# Tuning a minibinder against a bacterial 3-oxoacyl-ACP reductase

Target sequence: MKDLFSIEGKVALVTGGSRGIGEMIAAGFLASGAKVYISSRKKEVCDQTAERLSTEYGGTCISMPSDLSNIEGIDKLVNDISQKESKLDFLINNAGAAWGAPIDEYPENGWDKVMDTNVKGIFFLTQKLLPMLRSAAKETPARVVNIGP

Starting 94-residue binder: MEKPIKVINIAFSSDSSSFSPSQFRAFWEALRFLLVNTGLSPDEQLEIAREILRDNGIEVGYFSISDNFKDFDDDDDDDDDDDFLFPIIISFLN

Predicted complex (target, then binder):
Amino acid sequence: MKDLFSIEGKVALVTGGSRGIGEMIAAGFLASGAKVYISSRKKEVCDQTAERLSTEYGGTCISMPSDLSNIEGIDKLVNDISQKESKLDFLINNAGAAWGAPIDEYPENGWDKVMDTNVKGIFFLTQKLLPMLRSAAKETPARVVNIGP
Amino acid sequence: MEKPIKVINIAFSSDSSSFSPSQFRAFWEALRFLLVNTGLSPDEQLEIAREILRDNGIEVGYFSISDNFKDFDDDDDDDDDDDFLFPIIISFLN
């Protein structure tokens, strides 16, 4: 008998999943029996992390590297996952950009990078994944988790 | 019968890259609790998750749960500012 609160067999996408708290979240999903997709900008790191997590937890962690600071990268990620899955139960928006500078020296291109990634990127990734999230929501509630800096 | 999509927003007051192994485990436990349908109200779920995080030294700046994906889809104008917003924390260095 499976626990009513089980996430076994669910499908999750974790952006920024190749290090830090994103990697930990991906590991938590795998340890709980979910299938996990991770995305991050650097293909080699993303691929290595997915392989390591799959080996360590004996589950399915698939790398889908993409640059989410622009619509082209967002479209790539959405297309790649939609080719492998008909539904998405959990979207973890953890990828983000940071640009540190004193407030009186903060450059506009730093502002644009942060806003394009952390605000615009999250909005449009979520928007474009809505069909897959709604498909999952027909069976069990889907979740979108937005993790800030 | 379509179930709602719940939106969970979490922003830490401190740098999560400094989390200890026990803090990472506590965060996952709080998150996992939020990922399942408990029958609790959003406020009750949020308070339990906050307690888990607080007990483990994780300080959170924003923390919310909402069912406003339908509002997100159906909002054609600006007459309700709070229903579908992702509260996104923009980091500044002083």

The site on the reductase combined a strand with neighboring helices. The binder's strand 1 paired with the backbone from target A142 to G148. Its helix 1 covered a hydrophobic patch including target I21, I25 and F29, while its helix 3 lay against target W111, V119 and F123.

All structures and binding outcomes here came from computer prediction, and none was measured at the bench. Mutations always refer to the binder, and each mutant was built on and compared with the running best, initially the starting design.

## Helix 3 and the paired strand

The first mutant combined I89S and N94H. Binder I89 had rested on target P149, while N94 had no lasting contact. The predicted effect was neutral, and neither was kept. S89 let go of P149, suggesting that this hydrophobic contact was dispensable.

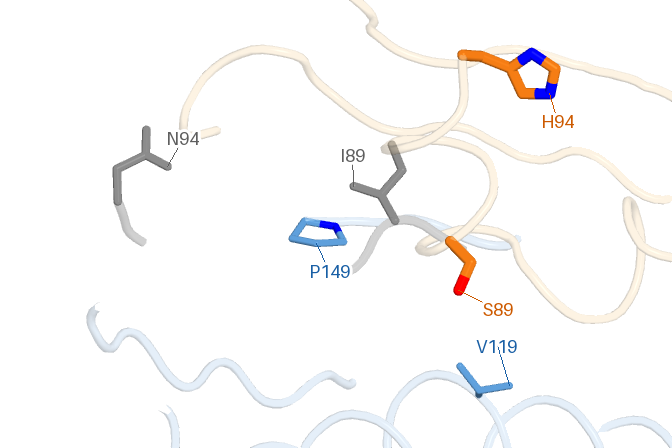
I89S and N94H with target V119 and P149, showing old side chains in gray, new ones in orange and target residues in blue. Here and below, any dashes link polar atoms that lie close in one sampled model; the text goes by what most predictions agree on, which may be fewer bonds.

Next came I5Y and F72Y. Binder I5, in strand 1, had touched target L133 and A142; F72 had no stable partner. The pair was computed to be unfavorable. Y5 kept A142 but traded L133 for target L130 and V144, and binder K3 lost target T140 and P141. The larger ring may have disturbed the strand's entry, though it was not tested alone.

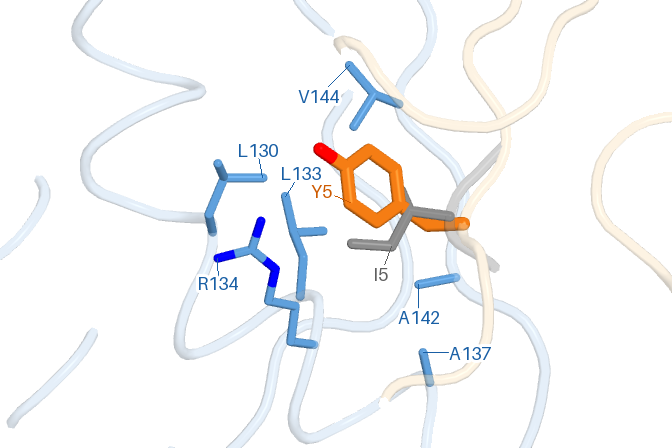
I5Y with target L130, L133, A142 and V144.

K6W and I8W changed strand residues that had contacted target R143 and V145, respectively. The mutant scored level with the running best and was set aside. W6 added target P141, and W8 moved from V145 to R143. Both kept their backbone hydrogen bonds, which probably mattered more than side-chain size.

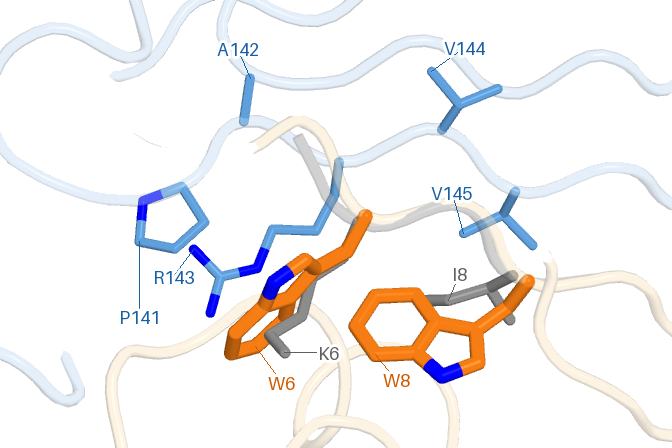
K6W and I8W with target P141 through V145.

## Helix 1 and the loops

V36T was paired with K70D. Binder V36, ending helix 1, had touched target F5 and hydrogen-bonded through the backbone to target R143; K70 had no regular partner. This was a predicted gain and became the running best. T36 kept F5 and added target I7, while the R143 bond passed to binder L35. Threonine offers valine's branched shape with a hydroxyl, which may suit a partly exposed edge, but D70 could also have contributed despite making no lasting contact.

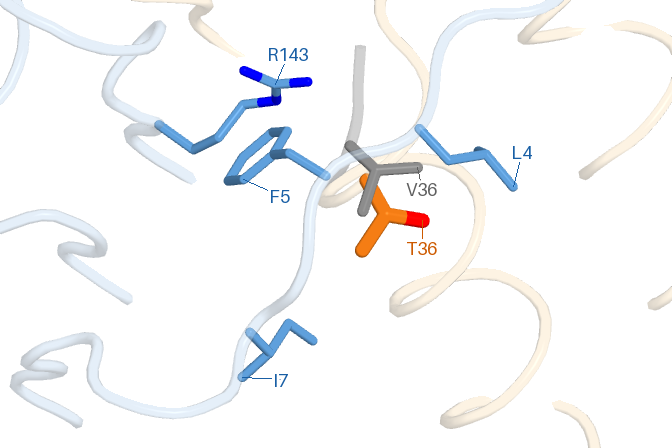
V36T with target L4, F5, I7 and R143.

In the S16T and F24R mutant, the old serine had grazed target I21, and the phenylalanine had covered target G20, I21 and M24. The pair was predicted to be tolerated, but was not kept. T16 settled against I21 while R24 retained only M24, so a gain and a loss may have offset each other.

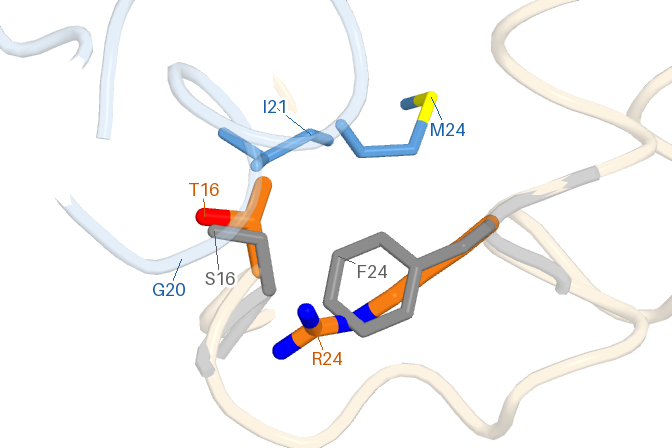
F24R and S16T with target G20, I21 and M24.

M1N and D15P altered two loop residues: binder M1 had only brushed target K138, and D15 had no steady partner. The mutant scored above the running best and replaced it, carrying V36T and K70D along. Neither new residue engaged the target consistently, though binder S16 gained target I21 and binder F33 gained target M1. Proline may have stiffened its loop, but the contacts left the cause unsettled.

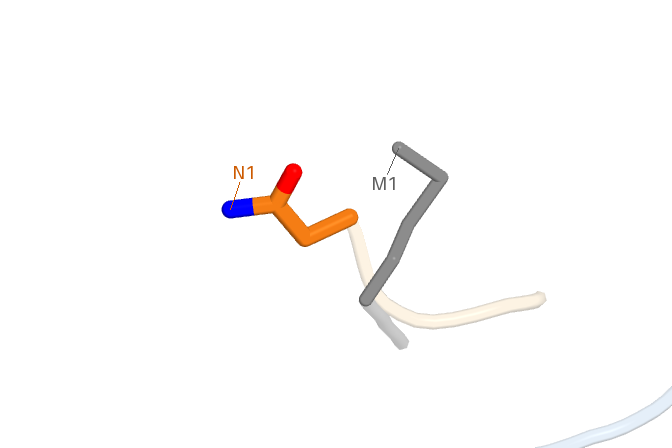
M1N, with no target residue close enough to draw.

## Helix 1 and the N-terminal segment

F24D came with E29L, both in helix 1. Binder F24 had lain over target I21 and M24, whereas E29 had no persistent contact. The predicted effect was negative. D24 held only M24, and L29 found no partner. Arginine had also given up I21 and been tolerated, so aspartate's short, charged side chain and weak helix preference were plausible causes, with E29L not excluded.

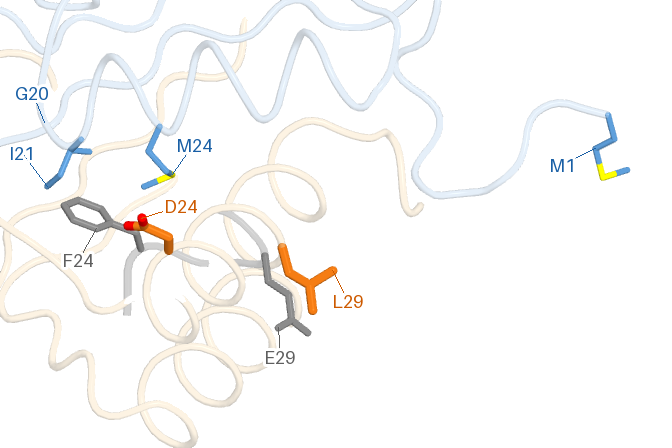
F24D and E29L with target M1, G20, I21 and M24.

R25A and V60D replaced a helix 1 residue and a loop residue, neither in steady contact with the target. The result was a predicted loss. The replacements stayed off the target too, yet binder K3 lost target A137 and T140, and binder K6 sat near the like charge of target R143. An indirect effect through the binder's fold was possible.

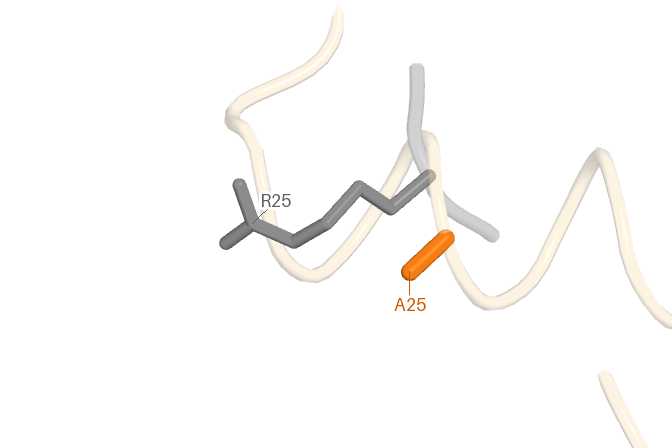
R25A, with no target residue close enough to draw.

K3Q and W28M followed. Binder K3 had contacted target A137, T140 and P141, and W28 had spanned target I7, I25, G28 and F29. This mutant scored below the running best. Q3 kept its partners and added target E139, but M28 reached only G28 and F29. Methionine probably could not fill the broad space that glycine leaves for a ring, although K3Q may have shared the cost.

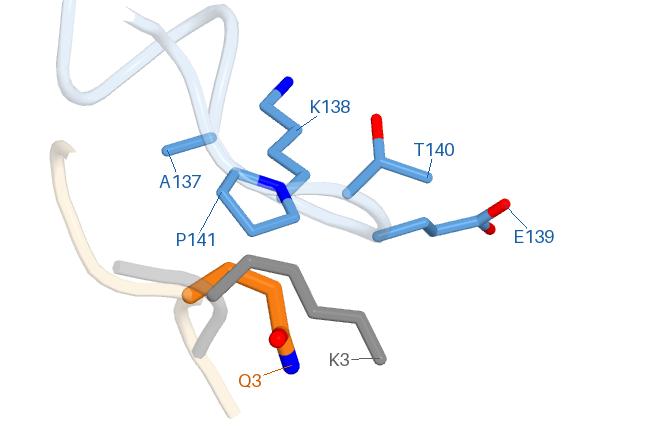
K3Q with target A137 through P141.

## Around target R143, and helix 3

I8Y and L34A changed a strand residue touching target V145 and a helix residue whose backbone bonded to target R143. The pair was computed to make no real difference and was dropped. Y8 preserved the strand pairing and touched both V145 and R143, while A34 lost its bond. That bond seemed expendable, at least alongside Y8.

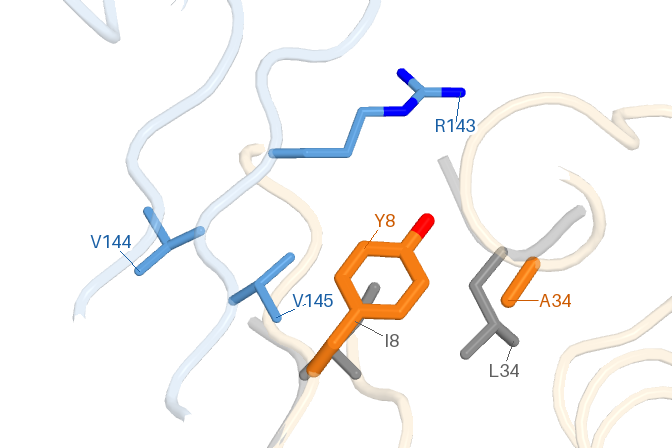
I8Y and L34A with target R143, V144 and V145.

K6Y was combined with F19W. Binder K6 had lain against target P141 and R143, and F19 had skimmed target I21. No gain or loss was predicted, so the running best stood. Y6 reproduced the lysine's contacts, and W19 made fuller contact with I21. Position 6 again appeared to work mainly through its backbone.

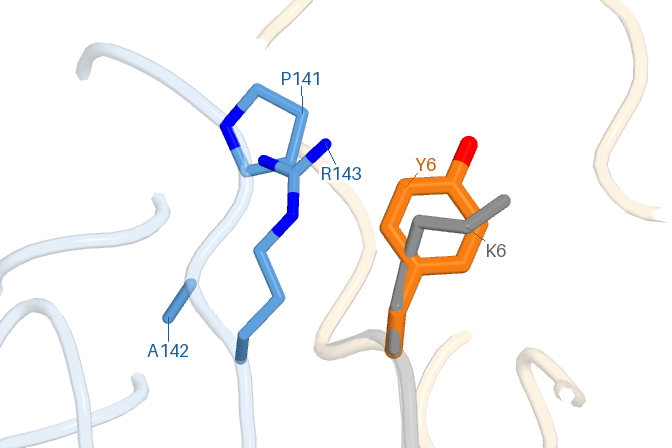
K6Y with target P141, A142 and R143.

K3R and F92Y replaced the lysine beside target A137, T140 and P141 and the helix 3 ring among target Y106, W111, V114 and M115. They were predicted to be tolerated and were not adopted. R3 kept only glancing contacts, and Y92 moved to target N118 and P149. This end of helix 3 apparently had more than one acceptable resting place.

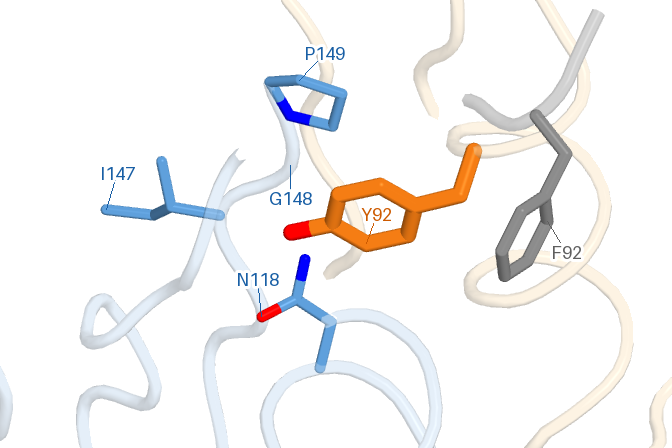
F92Y with target N118 and I147 through P149, the old binder overlaid on the new pose.

N37S came with the reversion D70K. Binder N37 had touched target L4 and made a backbone bond to target R143; D70 had no regular partner. The mutant scored about even and was left behind. S37 kept the bond but lost L4, and K70 brushed target R134. This hinted, without proving it, that the earlier predicted gain owed more to T36 than to D70.

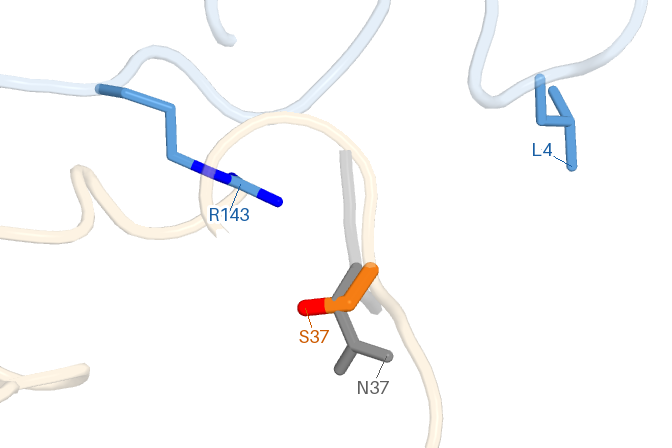
N37S with target L4 and R143.

## The helical contacts and nearby loops

F24R returned with I88V. Binder F24 had covered target I21 and M24, and I88 had touched target N118 and V119. The predicted effect was negligible, and neither was retained. R24 lay along target G20 and M24, while V88 kept V119. Arginine's long aliphatic stem may have partly substituted for the ring.

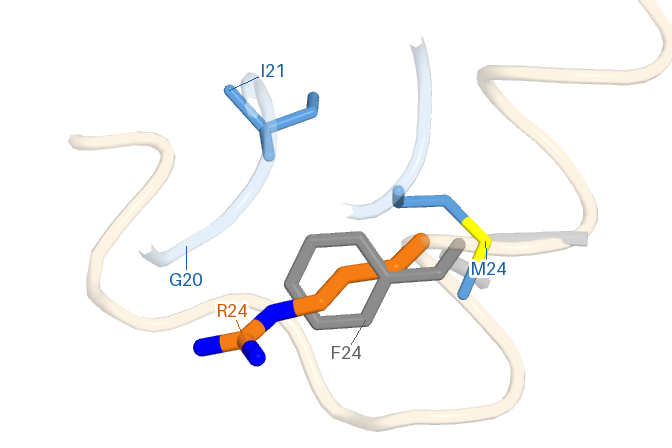
F24R with target G20, I21 and M24.

F27M and L34D both altered helix 1, where F27 had bridged target I21, I25 and I147, and L34 had made a backbone bond to target R143. The pair was predicted to be severely damaging. The binder shifted, leaving M27 only grazing I25 and D34 only grazing target P141 and R143. Since alanine had been tolerated at 34, the likelier causes were losing the F27 ring, placing aspartate in the helix, or both.

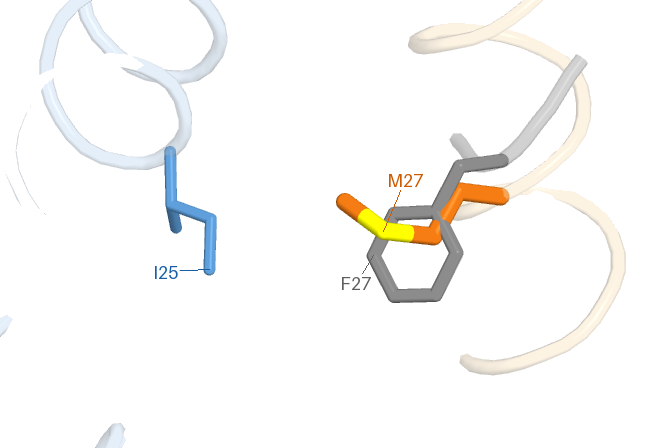
F27M with target I25, the old binder overlaid on the new pose.

F72Y reappeared with I88P. By then binder F72 touched target F123, and I88 still met target N118 and V119. The mutant scored much like the running best, which stayed. Both new residues lost their contacts, suggesting that these were peripheral and pointing toward I5Y in the earlier predicted loss.

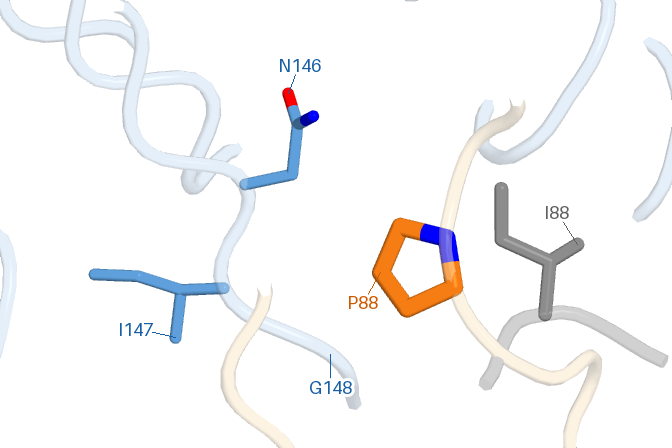
I88P with target N146, I147 and G148, the old binder overlaid on the new pose.

E29I and T38S changed a glutamate without a steady partner and a loop threonine against target F5. The computed outcome was essentially unchanged, and neither was kept. S38 lost F5, apparently a minor contact, and I29 stayed off the target. Tolerance of a hydrophobic residue at 29 made F24D the likelier cause of its pair's predicted loss.

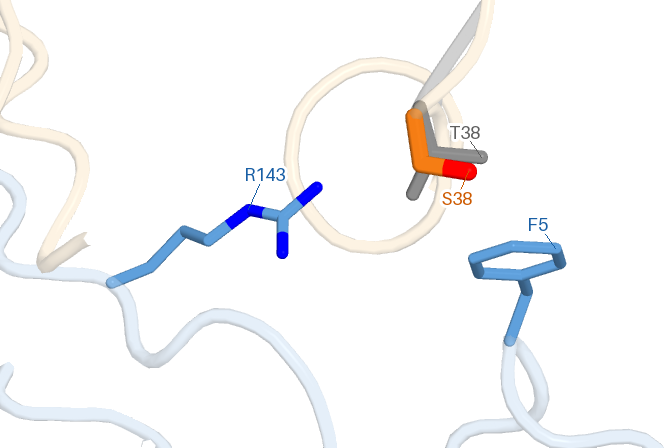
T38S with target F5 and R143.

## What the target wants from a binder

The overall best carried M1N, D15P, V36T and K70D. It scored far above the start, with a confidently predicted interface.

Final sequence: NEKPIKVINIAFSSPSSSFSPSQFRAFWEALRFLLTNTGLSPDEQLEIAREILRDNGIEVGYFSISDNFDDFDDDDDDDDDDDFLFPIIISFLN

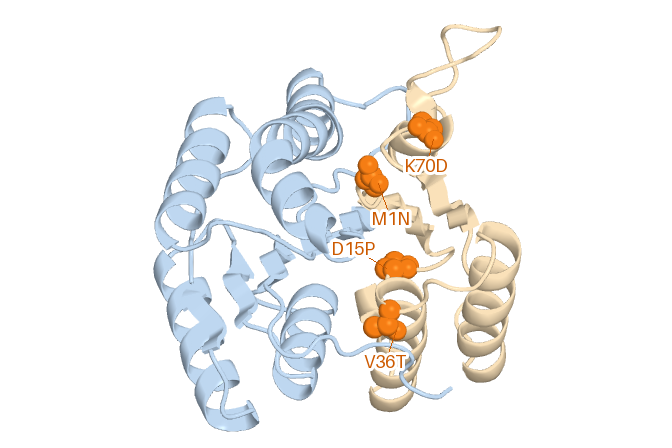
The final complex, with the target in pale blue, the binder in pale orange and changed side chains as orange spheres.

The predictions favored a strand paired with target A142 through G148, using the backbones of binder positions 6, 8 and 10. Positions 6 and 8 accepted large aromatics, whereas position 5 seemed to prefer compact isoleucine against target L133.

They also favored keeping binder F27 and W28 as large rings over target I21, I25 and F29, with L31 and L35 alongside, though those leucines were never varied. Position 24 accepted phenylalanine or arginine, and threonine appeared to suit position 36 beside target F5 and I7. Helix 3 and its contacts were more forgiving.

The predictions argued against aspartate at binder positions 24 and 34, methionine in place of the helix 1 rings at 27 and 28, and the combination of R25A and V60D away from the interface. Every mutant carried two mutations, so each single-position preference remained an inference.